# A minibinder against the strand edge of an AIG2-like protein

An exposed β-strand poses a mixed chemical problem: its backbone offers hydrogen bonds, while its side chains present greasy patches bordered by charges. Here the strand belongs to a gamma-glutamylcyclotransferase AIG2-like domain-containing protein from Halobacteria, and its partner is a 73-residue minibinder. All structures are computed models, and all binding outcomes are predicted from them rather than measured.

Target: MDVFVYGTLTEPERVAGVLDSYVYVGPATLFGLHLVEGQYPTLAPRGETAGRLLRTEELDALDAYERVGEGLYRRVAIPLEAPDGHPDEAAVYVGDPDRLDADATWPDAGDGGDRDDAGGDRGSDEYGFADRVDSYLEREAVRVRLTP

Starting binder: SNMVDVHFKGKNPVHITVPYETLMLILRGLLDGEPLPPGVSPETEELARRALRNRKLRRILVSLYEEWKRAQQ

Backbone model:
């Protein structure tokens, strides 16, 4: 699996503490999301982020490191643009801005017309972080590009 | 040129930093019996052989190599 990393996992000593074996494939750019700071780095809609492409078999170790089971980061699949027959997608970890105290605003999911617009959403907006991220990725041309 | 880093931590550690095409040509030599590319040191060749003996690292390297081969056809 190819993974686009942009925060602490771009540092070899940090990765060595998490993974037994891996290959840094090369520098890469994530288009459609930009880096924001928080307790740990995360991503926000629009823009771009410089990072690295990493190949590993140890996704469970990365999920544990990013605390995916606790909802701190969400692992998503993003189309990968690479000239050498790399996989069609790379994994990207997107952190929940509320949990990370990060300045990121993810737009509402449900812009598909099913939402009642009478006076706005008077009740709670039930779209959580994961739904908002997934909706954004379905609507926008977010891509990872391996730097030649 | 795009540089790649190959890492394994443990008792027999591996760390190789070479251009991507150089790594693929080394793997072609070691996996498919072709001549190694020019300028590969004996140390780099030995580290690449060590990498291929490691079960997890071998799976990663073979996957990269097979993808590269398909792109050449």
């Amino acid at each position: 699996m190819d993974v686009f990393v942009y925060g602490t996992l771009t540092e070899p000593e940090r990765v060595a503490g998490v993974l037994d074996s891996y290959v840094y494939v090369g520098p890469a750019t994530l288009f459609g999301l930009h880096l924001v700071e928080g307790q740990y780095p995360t991503l926000a809609p629009r823009g771009e982020t410089a990072g690295r492409l990493l190949r590993t078999e140890e996704l469970d170790a990365l999920d544990a490191y990013e605390r995916v089971g606790e909802g701190l980061y969400r692992r998503v699949a993003i189309p990968l643009e690479a000239p050498d027959g790399h996989p069609d997608e790379a994994a990207v970890y997107v952190g929940d801005p509320d949990r990370l105290d990060a300045d990121a605003t993810w737009p509402d999911a449900g812009d598909g017309g099913d939402r009642d617009d009478a006076g706005g959403d008077r009740g709670s907006d039930e779209y959580g972080f994961a739904d908002r991220v997934d909706s954004y990725l379905e609507r926008e041309a977010v891509r990872v590009r391996l730097t030649p | 040129s795009n540089m790649v880093d190959v890492h394994f931590k443990g008792k027999n550690p591996v760390h190789i930093t070479v251009p991507y095409e150089t790594l693929m040509l080394i793997l072609r030599g070691l996996l498919d019996g072709e001549p190694l590319p020019p300028g590969v040191s004996p140390e780099t060749e030995e580290l690449a052989r060590r990498a291929l003996r490691n079960r997890k690292l071998r799976r990663i390297l073979v996957s990269l190599y097979e993808e590269w081969k398909r792109a050449q056809q």

The binder's first strand pairs with the target's backbone at Tyr22 and Tyr24, and its third helix lies across target Val23 and Arg55. Each variant is built on the running best, initially the starting binder. Residues are the binder's unless assigned to the target.

## Valine 6 to isoleucine

Val6, on the first strand, rests against target Val23. After the replacement, the modelled interface is plausibly about as stable as before. Isoleucine makes the same contact, apparently gaining nothing from its extra carbon, so valine stays.

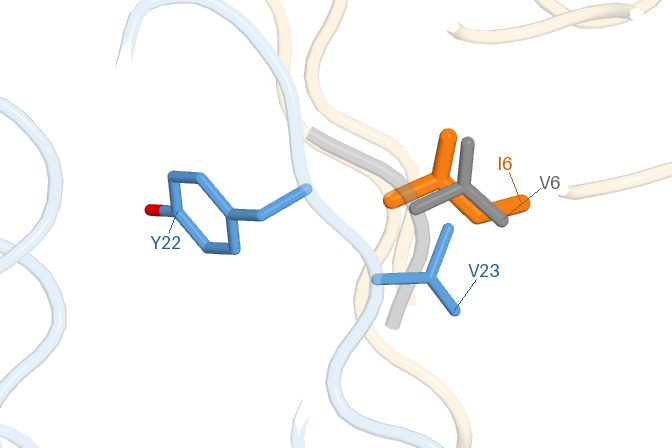
Valine 6 to isoleucine beside target Tyr22 and Val23, with the old side chain gray, the new orange and the target blue. Dashes in these pictures mark polar contacts in a single prediction; the text goes by what most predictions agree on, which may be fewer bonds.

## Aspartate 5 to glutamate

Asp5 pairs with the backbone of target Tyr24, leans on that residue and forms a salt bridge with target Arg52. Relative to the running best, predicted binding improves greatly, and Glu5 is carried forward.

Glutamate keeps the same partners, so its longer reach may simply give better geometry. His7 also gains contact with target Tyr24, while Phe8 and Lys56 lose interactions with target Asp20.

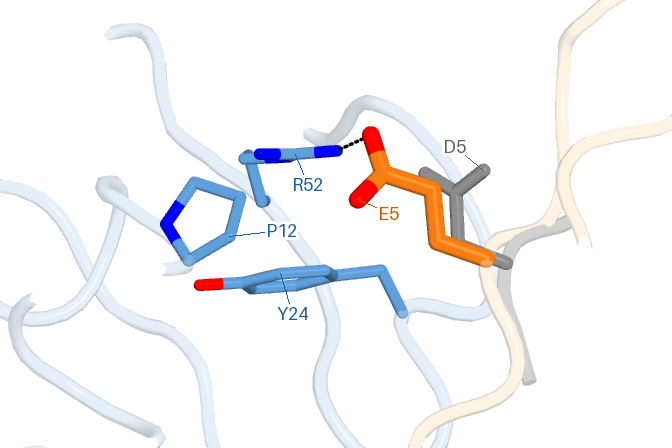
Aspartate 5 to glutamate, with target Pro12, Tyr24 and Arg52.

## Histidine 7 to tyrosine, glutamate 45 to isoleucine, leucine 57 to serine, leucine 64 to methionine

His7 touches target Pro12, Tyr22 and Tyr24, hydrogen-bonding to Tyr22. On the third helix, Leu57 meets target Ser21 and Leu64 meets target Val23 and Arg55; Glu45, on the second, has no steady partner. This variant shows a large gain in predicted affinity, and all four replacements are kept.

Tyr7 retains the packing and backbone pairing but loses histidine's additional hydrogen bond. Met64 keeps leucine's partners, Ser57 only grazes target Ser21, and Ile45 stays uninvolved. Tyr20 now reaches target His86, and Lys56 regains target Asp20. The larger ring may suit the aromatic patch, but no single replacement can take the credit.

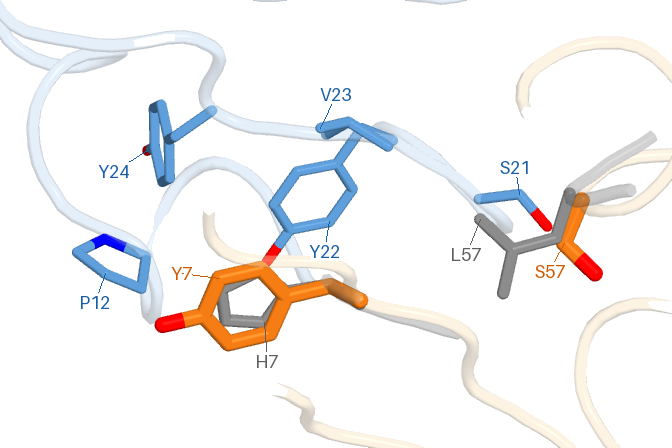
Histidine 7 to tyrosine and leucine 57 to serine, with target Pro12 and Ser21 through Tyr24.

## Glutamate 5 to alanine

Glu5 lies along target Tyr24 and pairs with target Arg52. With alanine, the modelled interface is plausibly far less stable. Only the backbone hydrogen bond survives, suggesting that the side chain's packing and charge matter considerably.

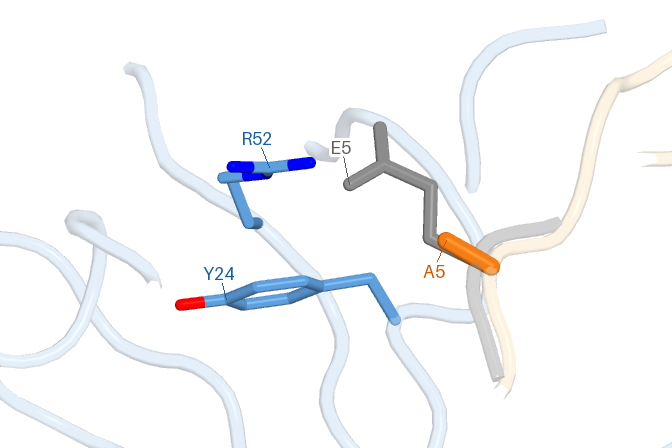
Glutamate 5 to alanine, with target Tyr24 and Arg52.

## Arginine 59 to glutamate

Arg59, on the third helix, leans on target Glu57. Predicted binding persists essentially unchanged, and arginine stays. Glu59 keeps the contact despite bringing like charges together, perhaps because solvent screens them.

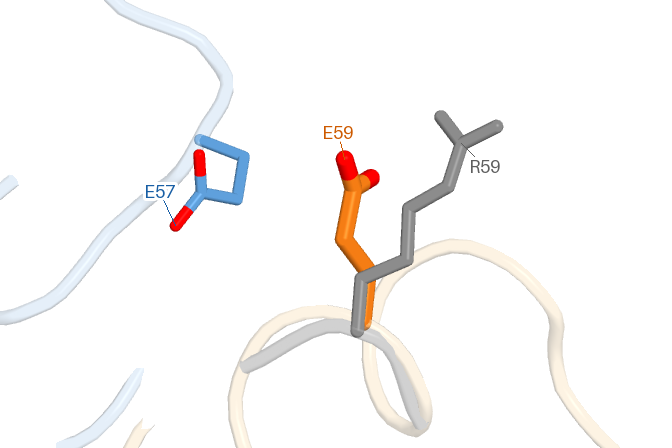
Arginine 59 to glutamate, beside target Glu57.

## Asparagine 2 to serine, glutamate 5 to lysine

Asn2, in the opening loop, hydrogen-bonds to the backbone of target Thr147, and Glu5 bridges to target Arg52. Compared with the running best, this binder shows a loss of predicted affinity.

Both interactions disappear, and Tyr7 comes off target Pro12 and Tyr24. Lys5 still lies against target Tyr24, which may explain why the loss is milder than with alanine.

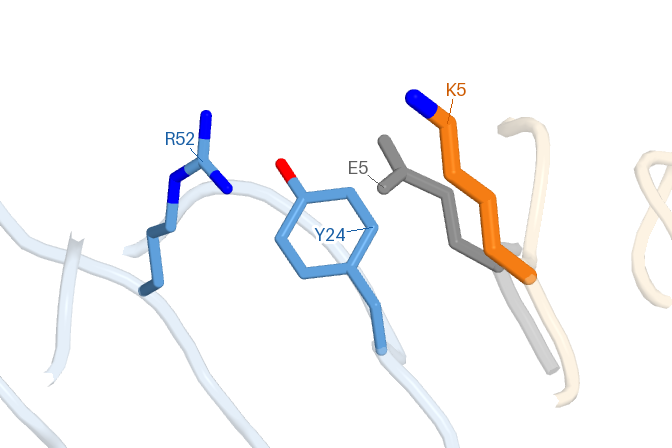
Glutamate 5 to lysine, with target Tyr24 and Arg52.

## Lysine 56 to histidine

Lys56, early in the third helix, forms salt bridges with target Asp20 and Glu58. The computed interface is plausibly much less stable after this replacement. Histidine merely brushes target Ser21, and is probably too short and too weakly charged to serve the two carboxylates.

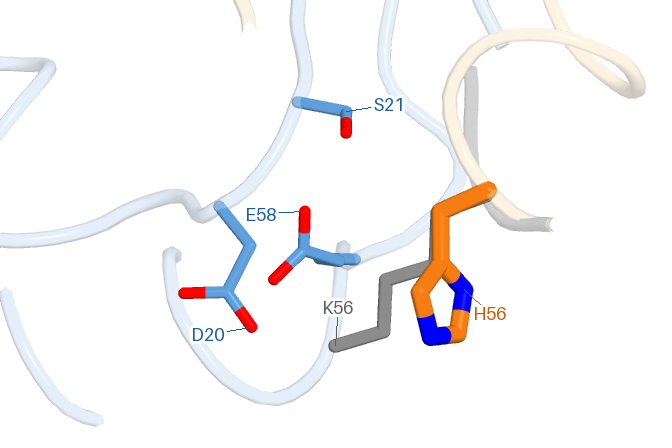
Lysine 56 to histidine, with target Asp20, Ser21 and Glu58.

## Glutamate 5 to valine, tyrosine 7 to aspartate, tyrosine 20 to serine, isoleucine 60 to arginine

Glu5 and Tyr7 hold the target strand, Tyr20 on the first helix touches target His86, and Ile60 sits among target Ser21, Val23, Arg55 and Thr56. Predicted binding deteriorates sharply. No reliable pose emerges, so new contacts are unknown, though putting charges into two packing positions is a plausible cause.

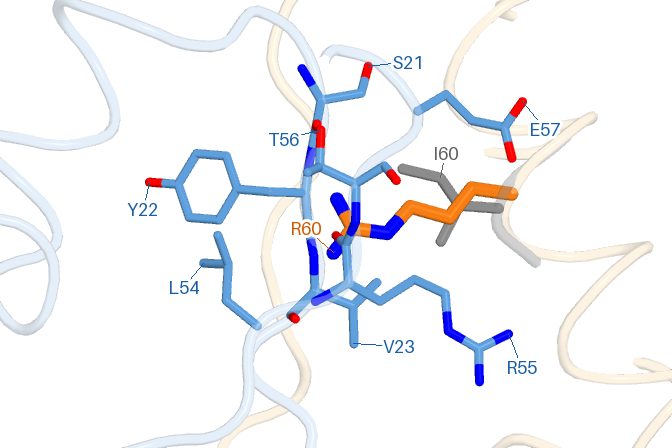
Isoleucine 60 to arginine, laid onto the earlier pose near target Ser21, Val23, Arg55 and Thr56.

## Valine 6 to leucine, leucine 61 to serine, methionine 64 to valine, tryptophan 68 to asparagine

Val6 and Met64 cover target Val23, which Leu61 just reaches, while Trp68 skims target Gly85. This variant shows a large loss of expected affinity and cannot be placed with confidence. Removing so much hydrophobic bulk from the third helix may disturb the binder's own fold.

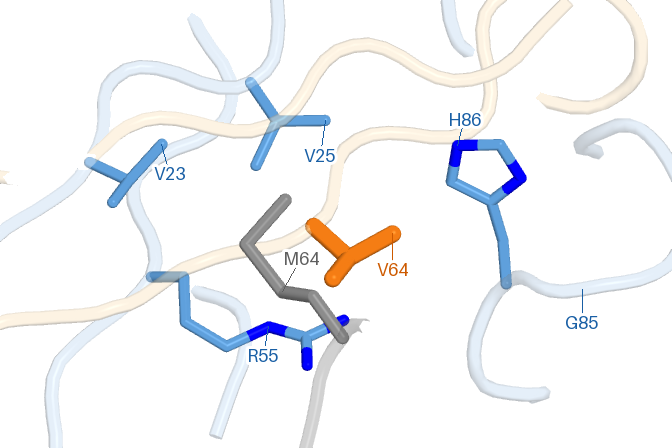
Methionine 64 to valine, laid onto the earlier pose near target Val23, Val25 and Arg55.

## Leucine 61 to lysine

Leu61 makes only glancing contact with target Val23. With lysine, the modelled interface is plausibly far less stable. Lys61 itself hardly meets the target, but Asn54 loses its hydrogen bond to target Ser21 and Ile60 leaves target Val23. Leucine probably acts indirectly, holding the helix in position.

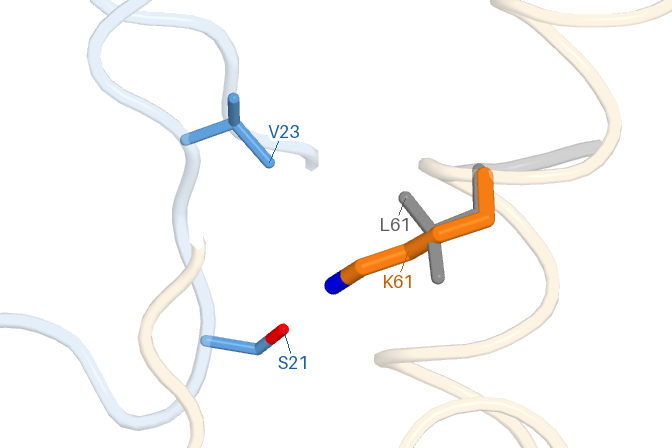
Leucine 61 to lysine, with target Ser21 and Val23.

## Tyrosine 7 to arginine, serine 63 to aspartate

Tyr7 spans target Pro12, Tyr22 and Tyr24, and Ser63 hydrogen-bonds to target Arg55. Relative to the running best, computed binding deteriorates greatly. Arg7 holds only target Tyr22, while Asp63 gives up the hydrogen bond and sits near the like charge of target Glu57. Either change could be responsible.

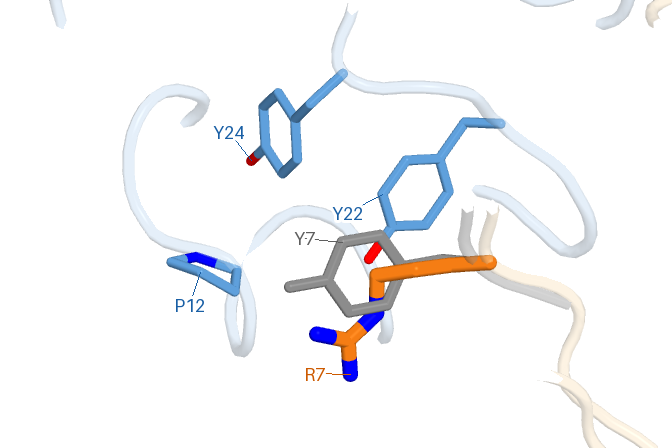
Tyrosine 7 to arginine, with target Pro12, Tyr22 and Tyr24.

## Tyrosine 7 to phenylalanine

This replacement removes only the hydroxyl from the ring lying on target Pro12, Tyr22 and Tyr24. The binder shows a loss of predicted affinity. Phenylalanine keeps all three partners and the backbone pairing, so the contacts do not explain the preference for tyrosine.

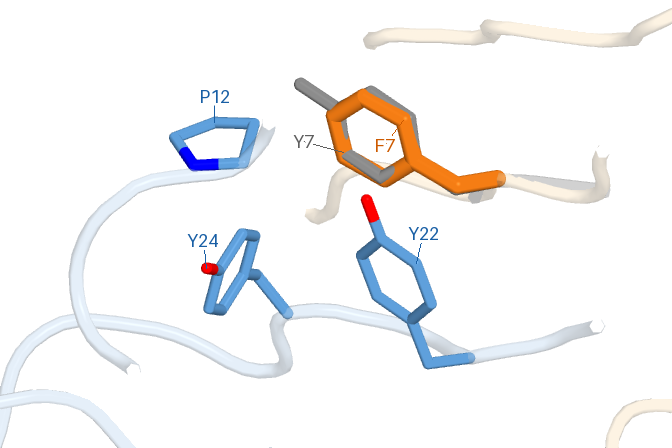
Tyrosine 7 to phenylalanine, with target Pro12, Tyr22 and Tyr24.

## Valine 4 to tyrosine, glutamate 5 to phenylalanine, tyrosine 7 to isoleucine, tyrosine 20 to histidine

Val4 rests on target Val25, Glu5 and Tyr7 share target Tyr24, and Tyr20 meets target His86. The predicted interface is plausibly much less stable, and its geometry is uncertain. Crowding along the strand and loss of the acid facing target Arg52 may both contribute.

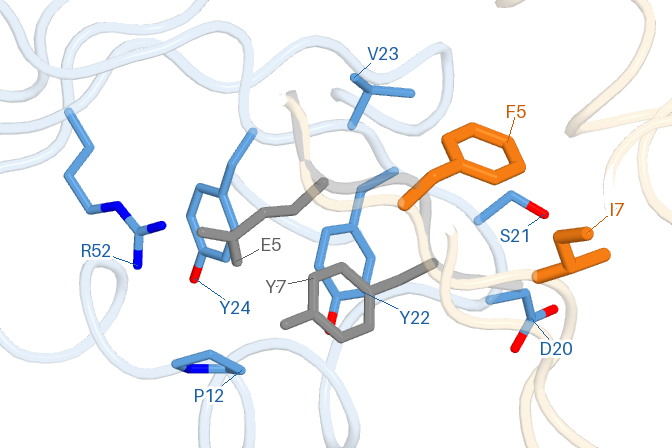
Tyrosine 7 to isoleucine and glutamate 5 to phenylalanine, laid onto the earlier pose near target Tyr22, Tyr24 and Arg52.

## Phenylalanine 8 to glutamine, glutamate 67 to glycine

Phe8, ending the first strand, grazes target Asp20 and Ser21. Glu67, on the third helix, bridges to target Arg55 and touches target Pro87. Predicted binding improves, and both replacements join the running best.

Gln8 stays equally peripheral, Gly67 forfeits the salt bridge, and Ser57 gains a hydrogen bond to target Ser21. That bond, or a polar residue beside a polar patch, may help, but the two replacements are not separated.

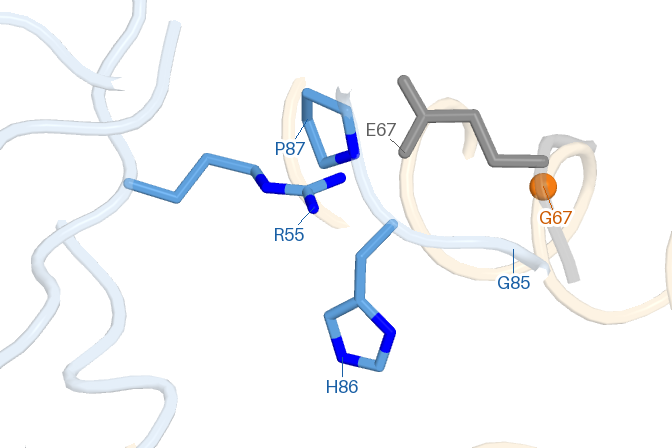
Glutamate 67 to glycine, with target Arg55, Gly85, His86 and Pro87.

## Methionine 3 to threonine

Met3, on the first strand, scarcely reaches target Tyr24, Val25 and Gly26. The variant shows no real change in expected affinity, so methionine stays. Threonine is just as loosely engaged, suggesting that neither contributes much.

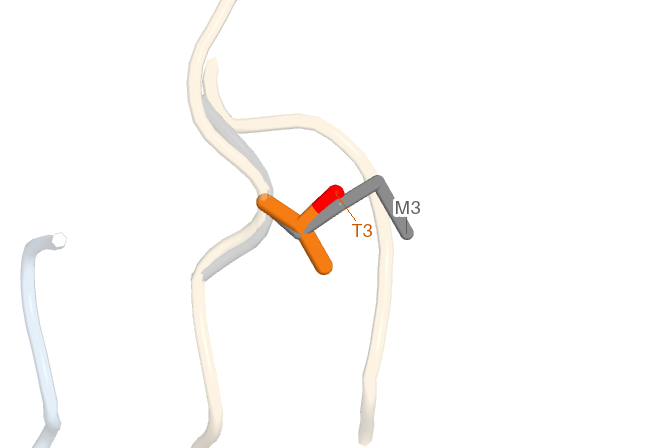
Methionine 3 to threonine, with no target residue close enough to draw.

## Valine 18 to glutamate, isoleucine 26 to methionine, serine 63 to glutamate, glycine 67 to glutamate

Val18 on the second strand and Ile26 on the first helix lack steady target contacts. Ser63 bonds to target Arg55, and Gly67 brushes target Gly85. The modelled interface is plausibly as stable as before, and none of these is kept.

Glu63 and Glu67 both form salt bridges with target Arg55, while the other two remain uninvolved. Repulsion between Glu63 and target Glu57 may offset any gain.

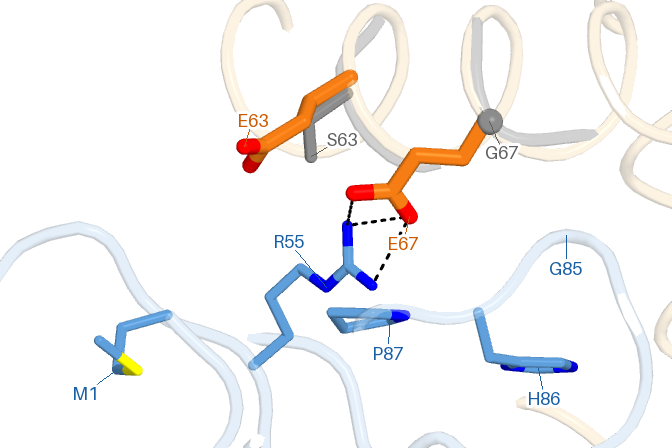
Glycine 67 to glutamate and serine 63 to glutamate, with target Arg55 and Gly85.

## Asparagine 2 to tyrosine, glutamine 8 to valine, serine 57 to leucine, arginine 59 to histidine

Asn2 bonds to target Thr147, Ser57 bonds to target Ser21, which Gln8 also grazes, and Arg59 touches target Glu57. Computed binding deteriorates steeply.

Tyr2 spreads over target Val25 through Pro27 and Pro148, Val8 meets target Ser21, and His59 bonds to target Glu57. However, target Ser21 loses its hydrogen bonds to positions 54 and 57 and its contact with Ile60, and Lys56 releases target Asp20. The new packing apparently cannot replace this polar network.

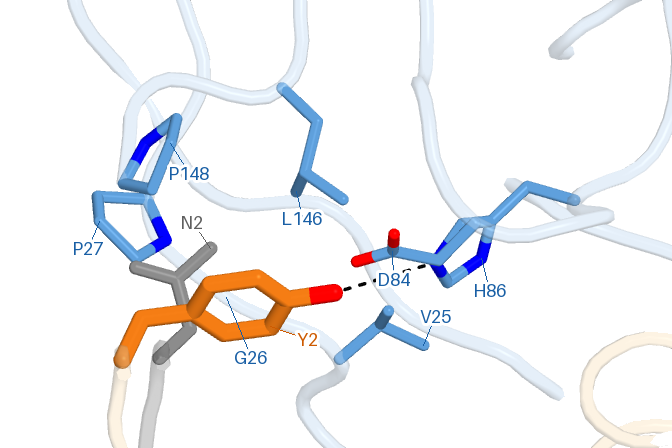
Asparagine 2 to tyrosine, with target Val25, Gly26, Pro27 and Pro148.

## Glutamine 8 to methionine, isoleucine 60 to phenylalanine, serine 63 to methionine, glycine 67 to asparagine

Gln8 and Gly67 are peripheral, whereas Ile60 nestles against target Val23 and Arg55, and Ser63 bonds to that arginine. This binder shows a large loss of predicted affinity, with no trustworthy pose. Bulkier residues at 60 and 63 may keep the helix from seating.

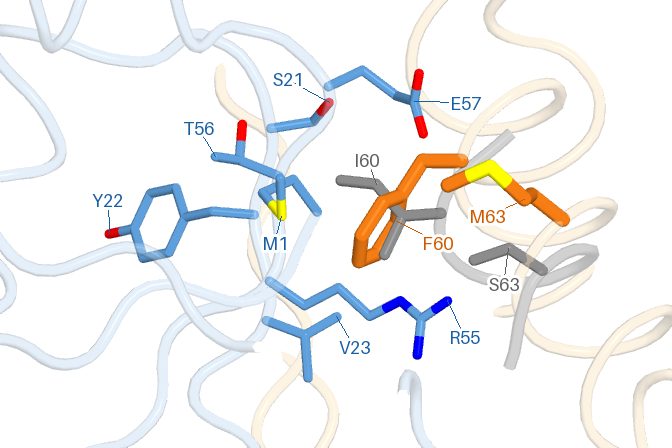
Isoleucine 60 to phenylalanine and serine 63 to methionine, laid onto the earlier pose near target Val23, Arg55 and Glu57.

## Glycine 67 to aspartate

Gly67 lightly touches target Gly85. With aspartate, the modelled interface is plausibly about as stable, and glycine stays. Asp67 bridges to target Arg55 and Tyr20 bonds to the backbone of target Gly85, but Asn54 loses target Ser21, so the effects may cancel.

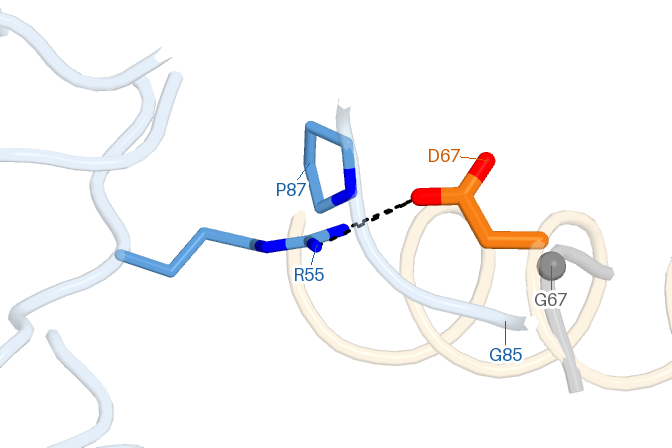
Glycine 67 to aspartate, with target Arg55, Gly85 and Pro87.

## What this target wants from a binder

The best design is the variant that adds Gln8 and Gly67 to Glu5, Tyr7, Ile45, Ser57 and Met64. It is predicted to bind far better than the start, with a confidently modelled interface.

Final binder: SNMVEVYQKGKNPVHITVPYETLMLILRGLLDGEPLPPGVSPETIELARRALRNRKSRRILVSMYEGWKRAQQ

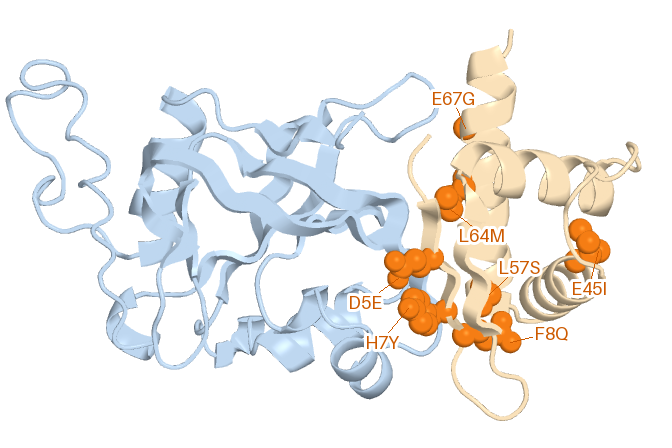
The final complex, with the target pale blue, the binder pale orange and side chains that differ from the start as orange spheres.

The predictions favor a paired strand with glutamate at 5, reaching target Tyr24 and Arg52, and tyrosine at 7, covering target Pro12, Tyr22 and Tyr24. Valine or isoleucine serves at 6. On the helix, they favor lysine at 56 for target Asp20 and Glu58, and a supporting leucine at 61. Less directly, the combined replacements point to isoleucine at 60 and methionine at 64 over target Val23, and to small polar partners for target Ser21.

Positions 3, 59 and 67 appear tolerant, and extra salt bridges to target Arg55 bring no clear predicted gain. The models disfavor alanine at 5, histidine at 56, lysine at 61 and even phenylalanine at 7, and they suggest avoiding charge or extra bulk at 60.